Mutations in a minibinder against a copper chaperone

The target is a copper chaperone from Actinomycetes: MDTLVLRVSGMSCGGCEQRIGAVLRRVEGVREVAADHTTGAVRVHVGSALLDRGVLAERLESAGYEVVEGTGR

The starting binder is: SLARLRRRIMKKILKSMIKILNKIRSIVEKIKKAAEALGGAAAHIVAAATSLMSIINSLQNRIDDIEDEIARQDREDRQQ

A model of the two together, with the target as the first chain:
Amino acid sequence: MDTLVLRVSGMSCGGCEQRIGAVLRRVEGVREVAADHTTGAVRVHVGSALLDRGVLAERLESAGYEVVEGTGR
Amino acid sequence: SLARLRRRIMKKILKSMIKILNKIRSIVEKIKKAAEALGGAAAHIVAAATSLMSIINSLQNRIDDIEDEIARQDREDRQQ
């Protein structure tokens, strides 16, 4: 099981954490999402599938959040 | 193609709508928290904010469905 970490701007409240979780769970292969609006960190637990950071970042941007590029662990 | 252009325009419109809804959600959540801190006399404000949050969540869920359909259509076009 891999954990991908993305940094997101535009997440200003607890409701945004829940929204990001709902959006990312629409992506096949995502098991669990933990978002923290105070740091902007989004931790995504994925299965052993070929899900990558680019797919998650693209889905978040379509939901109105800006993702800082980086390699997550 | 004309279908691909229409989907690109639709994605842009949906992204703008989602950004506006995100701002409204943040404002409504702040109003709700302030009203909760005030207690009793502000109870109607808390209820109204809760109803608005439900409407916002429903609208964003509908937009998410449309975005997923657009993504599916994009994949189908690449296979043709």

All structures and outcomes here are computed predictions, and none has been confirmed by experiment.

The first step is E67->L, in the binder's second helix, where the glutamate forms a salt bridge with target R59 and rests against target S62. Is this variant worth synthesizing for tighter binding? Probably not, as predicted binding looks unchanged. The leucine only grazes target S62, while binder K15 settles against that serine. The salt bridge appears dispensable, and the starting design remains the incumbent, the best design so far.

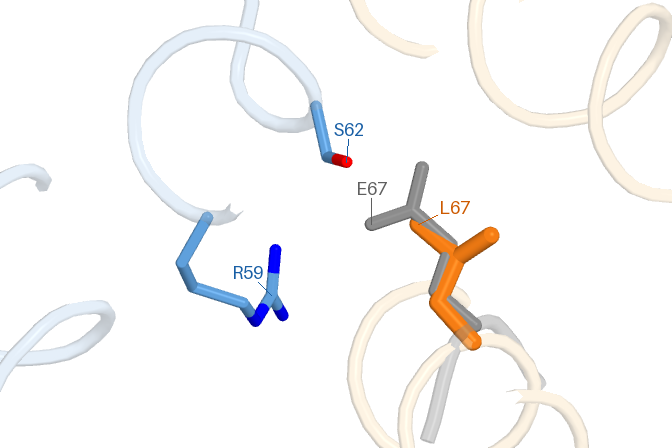
E67->L beside target R59 and S62, with the old side chain gray, the new one orange and target residues blue. These views use one predicted model apiece and draw its polar contacts as dashes; only those that persist from model to model count as bonds in the text.

Consider K15->Y, D64->P and E67->Q together. Binder K15, in the first helix, brushes target E61 and S62; binder D64, in the second, forms salt bridges with target R19, R26 and R59; and binder E67 also pairs with that R59. Do the mutations raise, lower or preserve binding? They lower it in the prediction, with no reliable placement of the binder, and are dropped. Proline may distort the helix as well as removing a charge, but its share cannot be isolated.

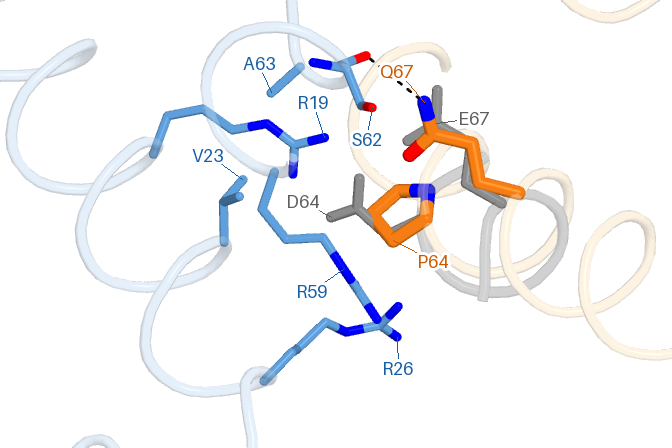
D64->P and E67->Q near target R19, R26, R59 and S62.

Binder N61, in the second helix, hydrogen bonds to target R26 through both side chain and backbone. Does the N61->F variant bind more or less avidly than the incumbent? Less avidly, by prediction, so asparagine stays. No dependable bound structure emerges; a bulky, nonpolar ring may be a poor neighbour for the arginine.

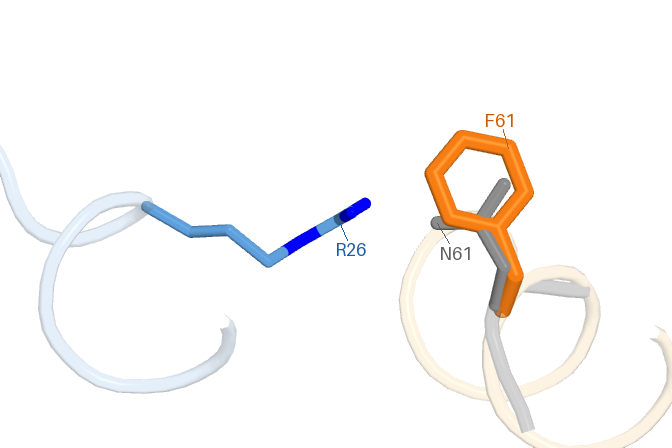
N61->F next to target R26.

Binder R25, in the first helix, lies against target G15 and R19. How does R25->Q affect the thermodynamic favourability of binding? The computed favourability goes up, and this variant becomes the incumbent. Glutamine hardly reaches either residue, and binder Q60 loses its hydrogen bond to target R19. The gain therefore probably comes from removing a positive charge that sat close to the target's own positive R19.

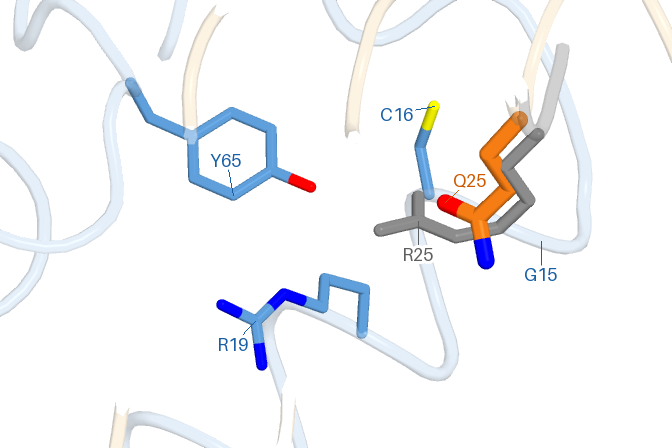
R25->Q with target G15, C16, R19 and Y65.

The next step combines K15->E, I18->V and N61->S. Binder K15 skims target E61 and S62, binder I18 in the first helix leans on target R19 and A63, and binder N61 has a backbone hydrogen bond to target R26. What happens to recognition of the target? Predicted recognition suffers greatly, and the incumbent stands. With the binding geometry unresolved and the mutations made together, none can be singled out.

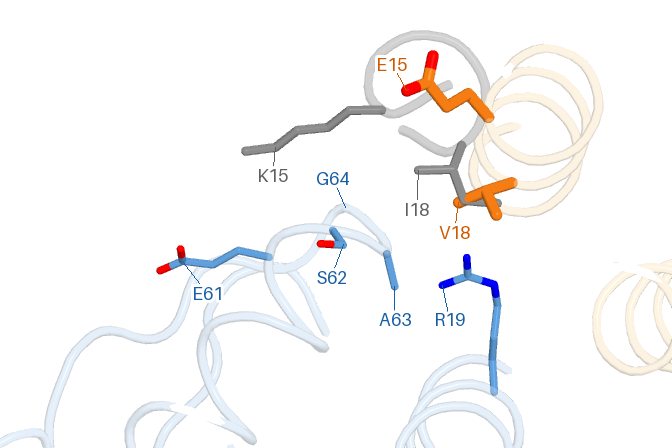
I18->V and K15->E near target R19, E61, S62 and A63.

Binder D68, in the second helix, forms salt bridges with target R26 and R59. Does D68->G make this a weaker binder? Yes, a far weaker one in the prediction, so it is discarded. The model finds no convincing complex. Glycine removes an acid facing the arginines and tends to loosen helices, and either effect could contribute.

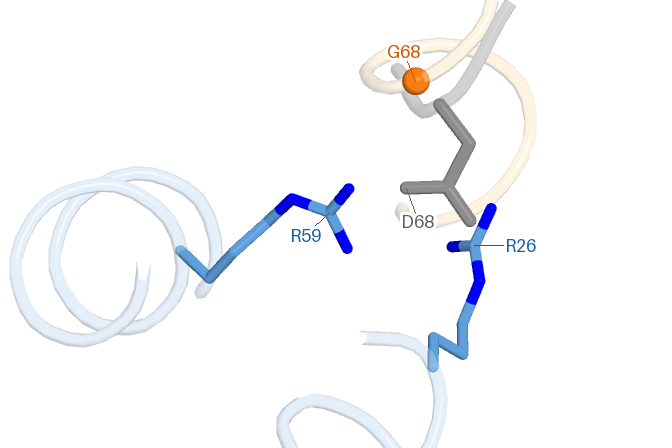
D68->G beside target R26 and R59.

Binder D64 pairs with target R19, R26 and R59. Is D64->N worth synthesizing if the goal is tighter binding? No, it is predicted to bind far worse, and aspartate is kept. The variant cannot be placed with confidence. Asparagine has nearly the shape of aspartate without its charge, which suggests that the negative charge itself matters among these arginines.

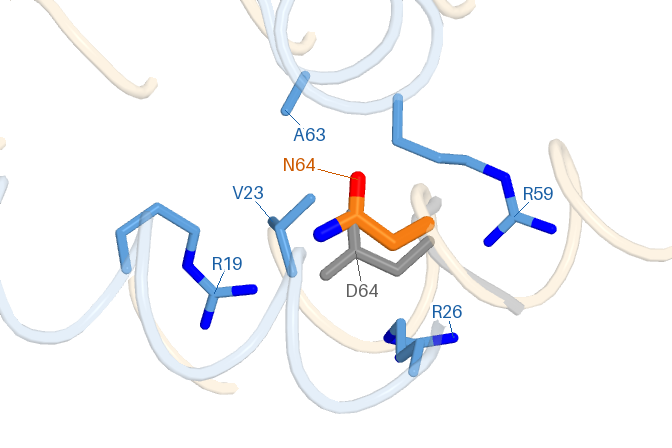
D64->N with target R19, V23, R26 and R59.

Consider K15->A, E67->W and D68->N. Binder K15 lightly touches target E61 and S62, binder E67 pairs with target R59, and binder D68 with target R26 and R59. Is binding raised, lowered or preserved? Modelled binding is sharply lowered, and the set is rejected. No trustworthy interface remains to inspect. Removing two acids opposite a basic surface is a plausible cause, though tryptophan's bulk or the lost lysine could also count.

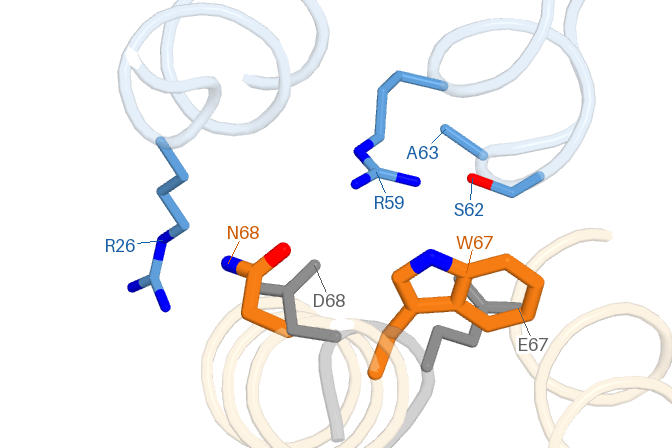
E67->W and D68->N near target R26, R59, S62 and A63.

Binder I18 makes nonpolar contact with target R19 and A63. Does I18->N bind less or more avidly than the incumbent? More avidly, the model predicts, and it is carried forward alongside R25->Q. Asparagine still sits against target A63 and adds hydrogen bonds to target R19 and the backbone of target S62, polar partners that isoleucine cannot satisfy. These bonds seem to outweigh changes elsewhere: binder D64 trades its salt bridge with target R59 for a backbone hydrogen bond, binder N61 loses its bond to target R26, and binder E67 eases away from target S62.

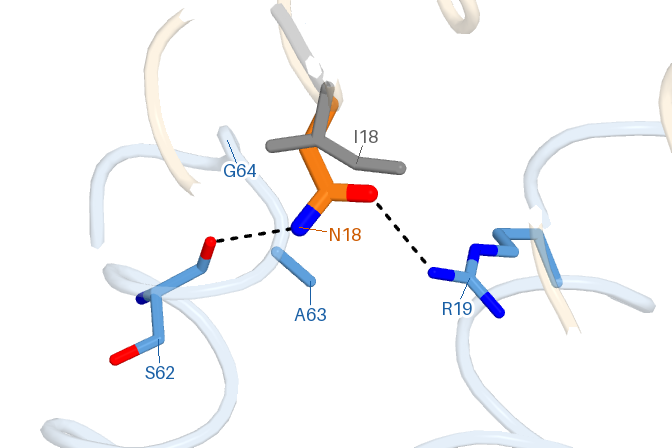
I18->N among target R19, S62, A63 and G64.

Binder D64 now forms salt bridges with target R19 and R26, plus the backbone bond to target R59. How is the favourability of binding affected by D64->Y? It goes down steeply in the prediction, leaving the incumbent in place. Tyrosine lies against target V23, R26 and R59 and hydrogen bonds to the last, but the salt bridges are gone. Added packing apparently cannot replace charge pairing here.

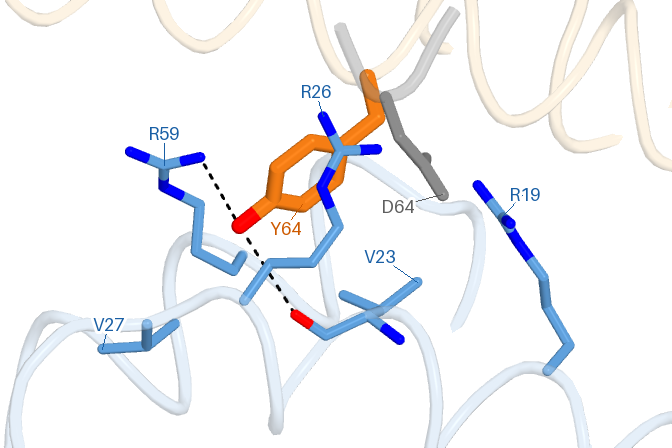
D64->Y with target R19, V23, R26, V27 and R59.

Another step joins N22->Y, D64->N and E67->S. Binder N22, in the first helix, hydrogen bonds to the backbone of target A63; binder D64 bridges target R19 and R26; and binder E67 now just grazes target R59 and S62. How well does this variant recognise the target? Computed recognition suffers badly, with no credible bound arrangement, and nothing is kept. D64->N was very costly alone and may be explanation enough, so little can be learned about its companions.

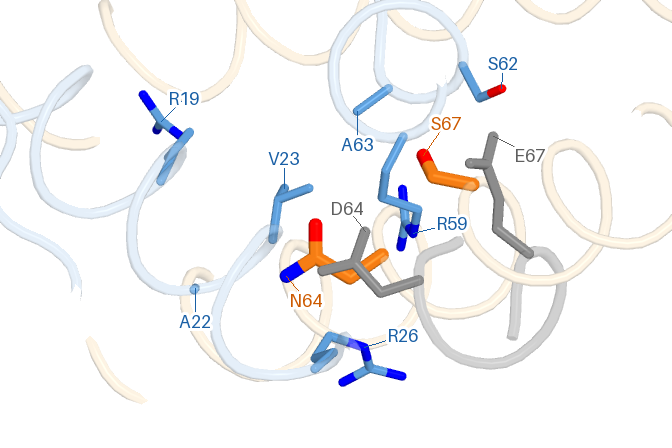
D64->N and E67->S near target R19, R26, R59 and S62.

D64->E lengthens the binder acid that pairs with target R19 and R26 by one methylene group. Does it make the binder weaker? Yes, predicted binding is much weaker, and aspartate stays. The model settles on no clear complex. Since the charge is preserved, this position probably depends on aspartate's shorter reach as well.

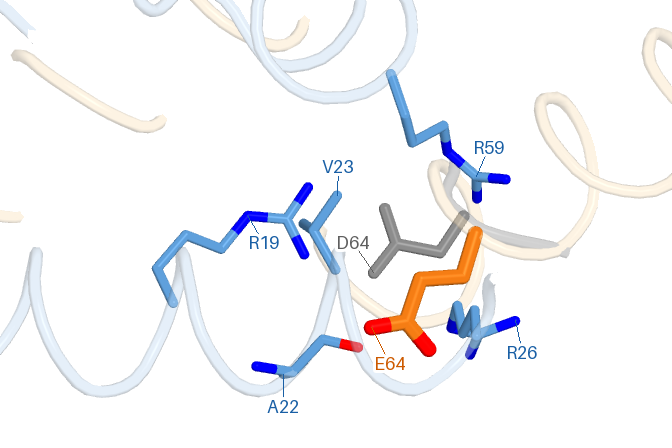
D64->E, overlaid on the incumbent's pose, with target R19, V23, R26 and R59.

Binder N61 has only a glancing contact with target R26 in the incumbent. Is N61->Q worth making for tighter binding? Probably not; modelled binding looks the same, and the incumbent is retained. Glutamine touches that arginine just as lightly, consistent with a peripheral position that accepts either amide.

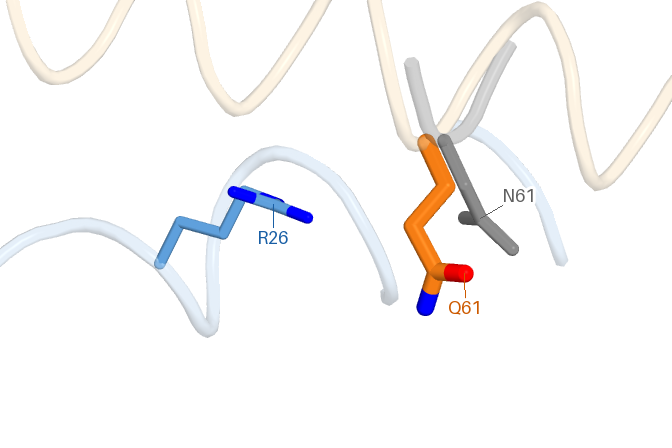
N61->Q next to target R26.

Consider D65->Y, which replaces a second-helix acid that forms a salt bridge with target R26. Does it raise, lower or preserve binding? It lowers predicted binding and is set aside. Tyrosine scarcely meets the arginine, so the likely cost is a lost charge pair with little in return.

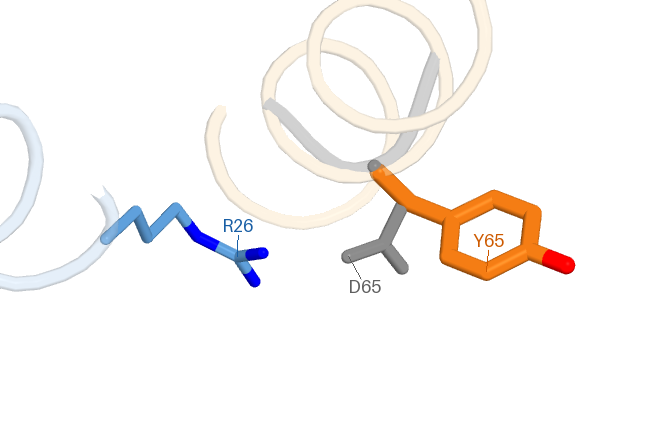
D65->Y beside target R26.

Binder N22 hydrogen bonds to the backbone of target A63. Does N22->I bind more or less avidly than the incumbent? About equally avidly, by prediction, so asparagine remains. Isoleucine gives up the bond and nestles against target G64 and Y65, and that packing may roughly repay the loss.

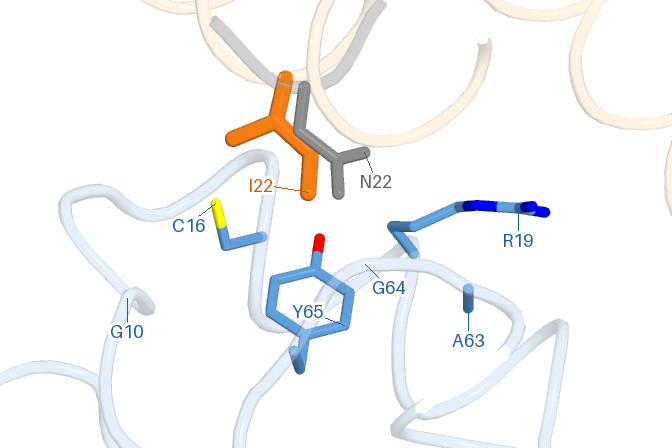
N22->I near target A63, G64 and Y65.

Binder A43, in the second helix, has no lasting contact with the target. How does A43->S affect the favourability of binding? It is essentially unaffected in the model, and the incumbent holds. Serine makes no consistent contact either, as expected for a small change away from the interface.

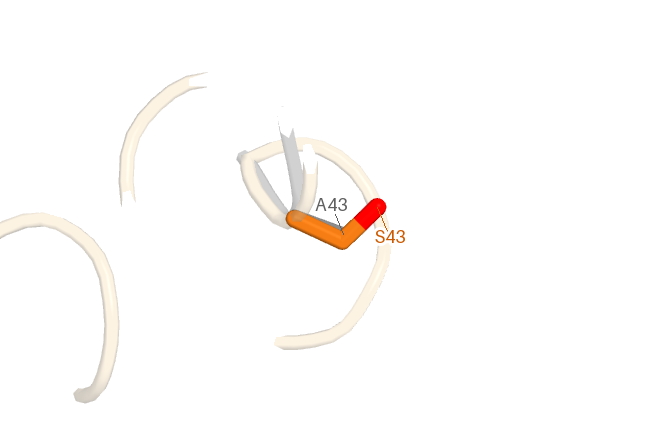
A43->S, with no target residue close enough to draw.

Now take N18->R, K19->H and Q60->L together. Binder N18 hydrogen bonds to target R19 and S62, its neighbour K19 rests on target G64, and binder Q60 in the second helix lies against target R19. What is the effect on recognition? Predicted recognition suffers severely, and the mutations are dropped. The binder's position becomes uncertain. Arginine at binder position 18 could break those bonds and repel target R19, but this step does not separate it from the other mutations.

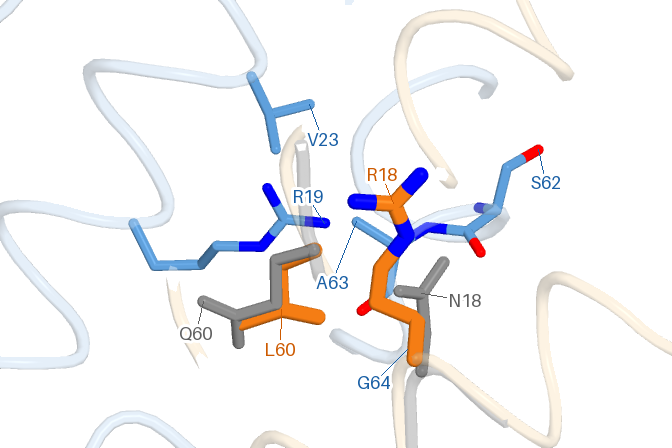
N18->R and Q60->L, overlaid on the incumbent's pose, with target R19, V23, S62, A63 and G64.

The next step combines Q25->M, Q60->F and A71->R. Binder Q25 brushes target G15 and R19, binder Q60 leans on that same arginine, and binder A71 in the second helix has no stable contact. Do they make this a weaker binder? No, it is predicted to be stronger, and it becomes the incumbent. Binder M25 makes no persistent contact, F60 lies against target R19, and binder R71 forms a salt bridge with target E58 while resting against the like-charged target R59. Binder N22 gains a hydrogen bond to target Y65, while binder D64 and D68 lose their backbone bond and salt bridge, respectively, to target R59. The new charge pair and the aromatic packing are both plausible contributors, but neither is tested alone.

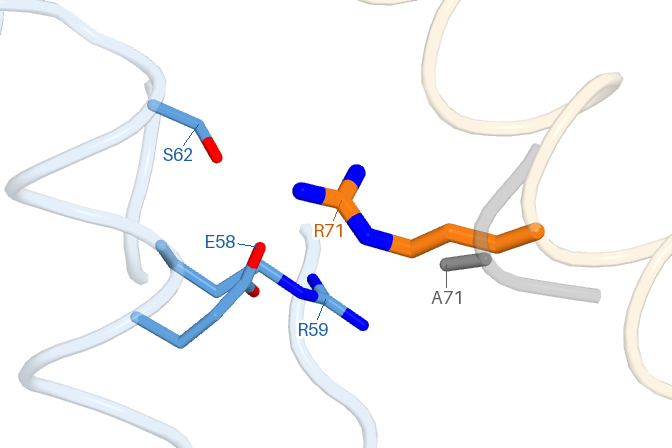
A71->R with target E58, R59 and S62.

Binder N22 now hydrogen bonds to the backbone of target A63 and to target Y65, against which it also rests. Is N22->Q worth synthesizing for tighter binding? No, it is expected to bind worse and is not adopted. Glutamine keeps the packing but loses the hydrogen bonds, although binder N61 regains its backbone bond to target R26. The longer side chain probably carries the amide out of register with its partners.

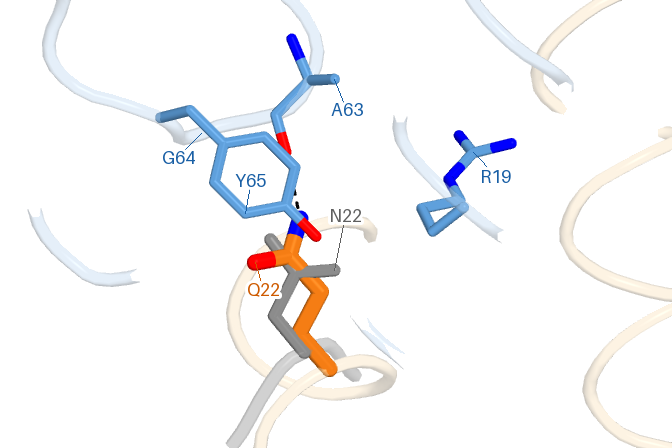
N22->Q near target R19, A63, G64 and Y65.

The best design overall differs from the start by I18->N, R25->M, Q60->F and A71->R. It is predicted to bind far better than the start, with a confidently modelled interface. Its sequence is: SLARLRRRIMKKILKSMNKILNKIMSIVEKIKKAAEALGGAAAHIVAAATSLMSIINSLFNRIDDIEDEIRRQDREDRQQ

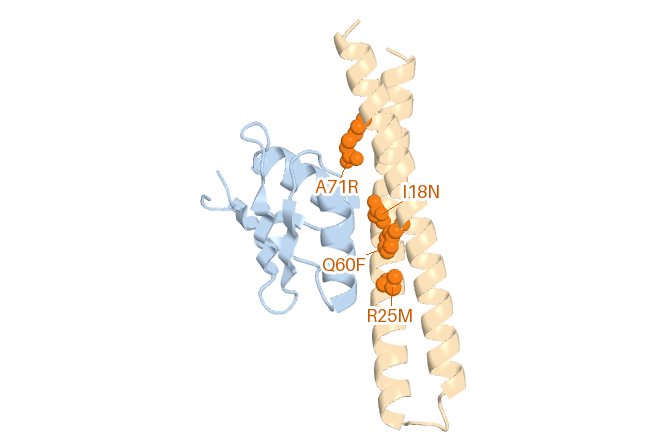
The final complex, with the target pale blue, the binder pale orange and side chains that differ from the start as orange spheres.

The predictions favour a binder whose second helix presents acids to the target's arginines. Binder position 64 is the most clearly demanding: aspartate pairs with target R19 and R26, and asparagine, tyrosine and even glutamate fare far worse. Binder D65 and D68 also pair with target R26, and replacing either is costly, whereas binder E67 tolerates leucine. Binder F60 against target R19 and binder R71 reaching target E58 are favoured as a set with binder M25.

On the first helix, the predictions favour short amides that reach the target's backbone. Binder N18 bonds to target S62 as well as R19, and binder N22 to target A63 as well as Y65; isoleucine is tolerated at 22 in an earlier incumbent. Binder position 25 does better uncharged than as arginine. Binder K19 meets target G64, binder S26 bonds to target S12, and binder E29 engages target C13 and G15, though none is tested individually. The models suggest avoiding a positive charge crowded against target R19, a bulky ring at binder position 61, a longer side chain in place of binder N22 or D64, and any loss of the aspartates facing target R26.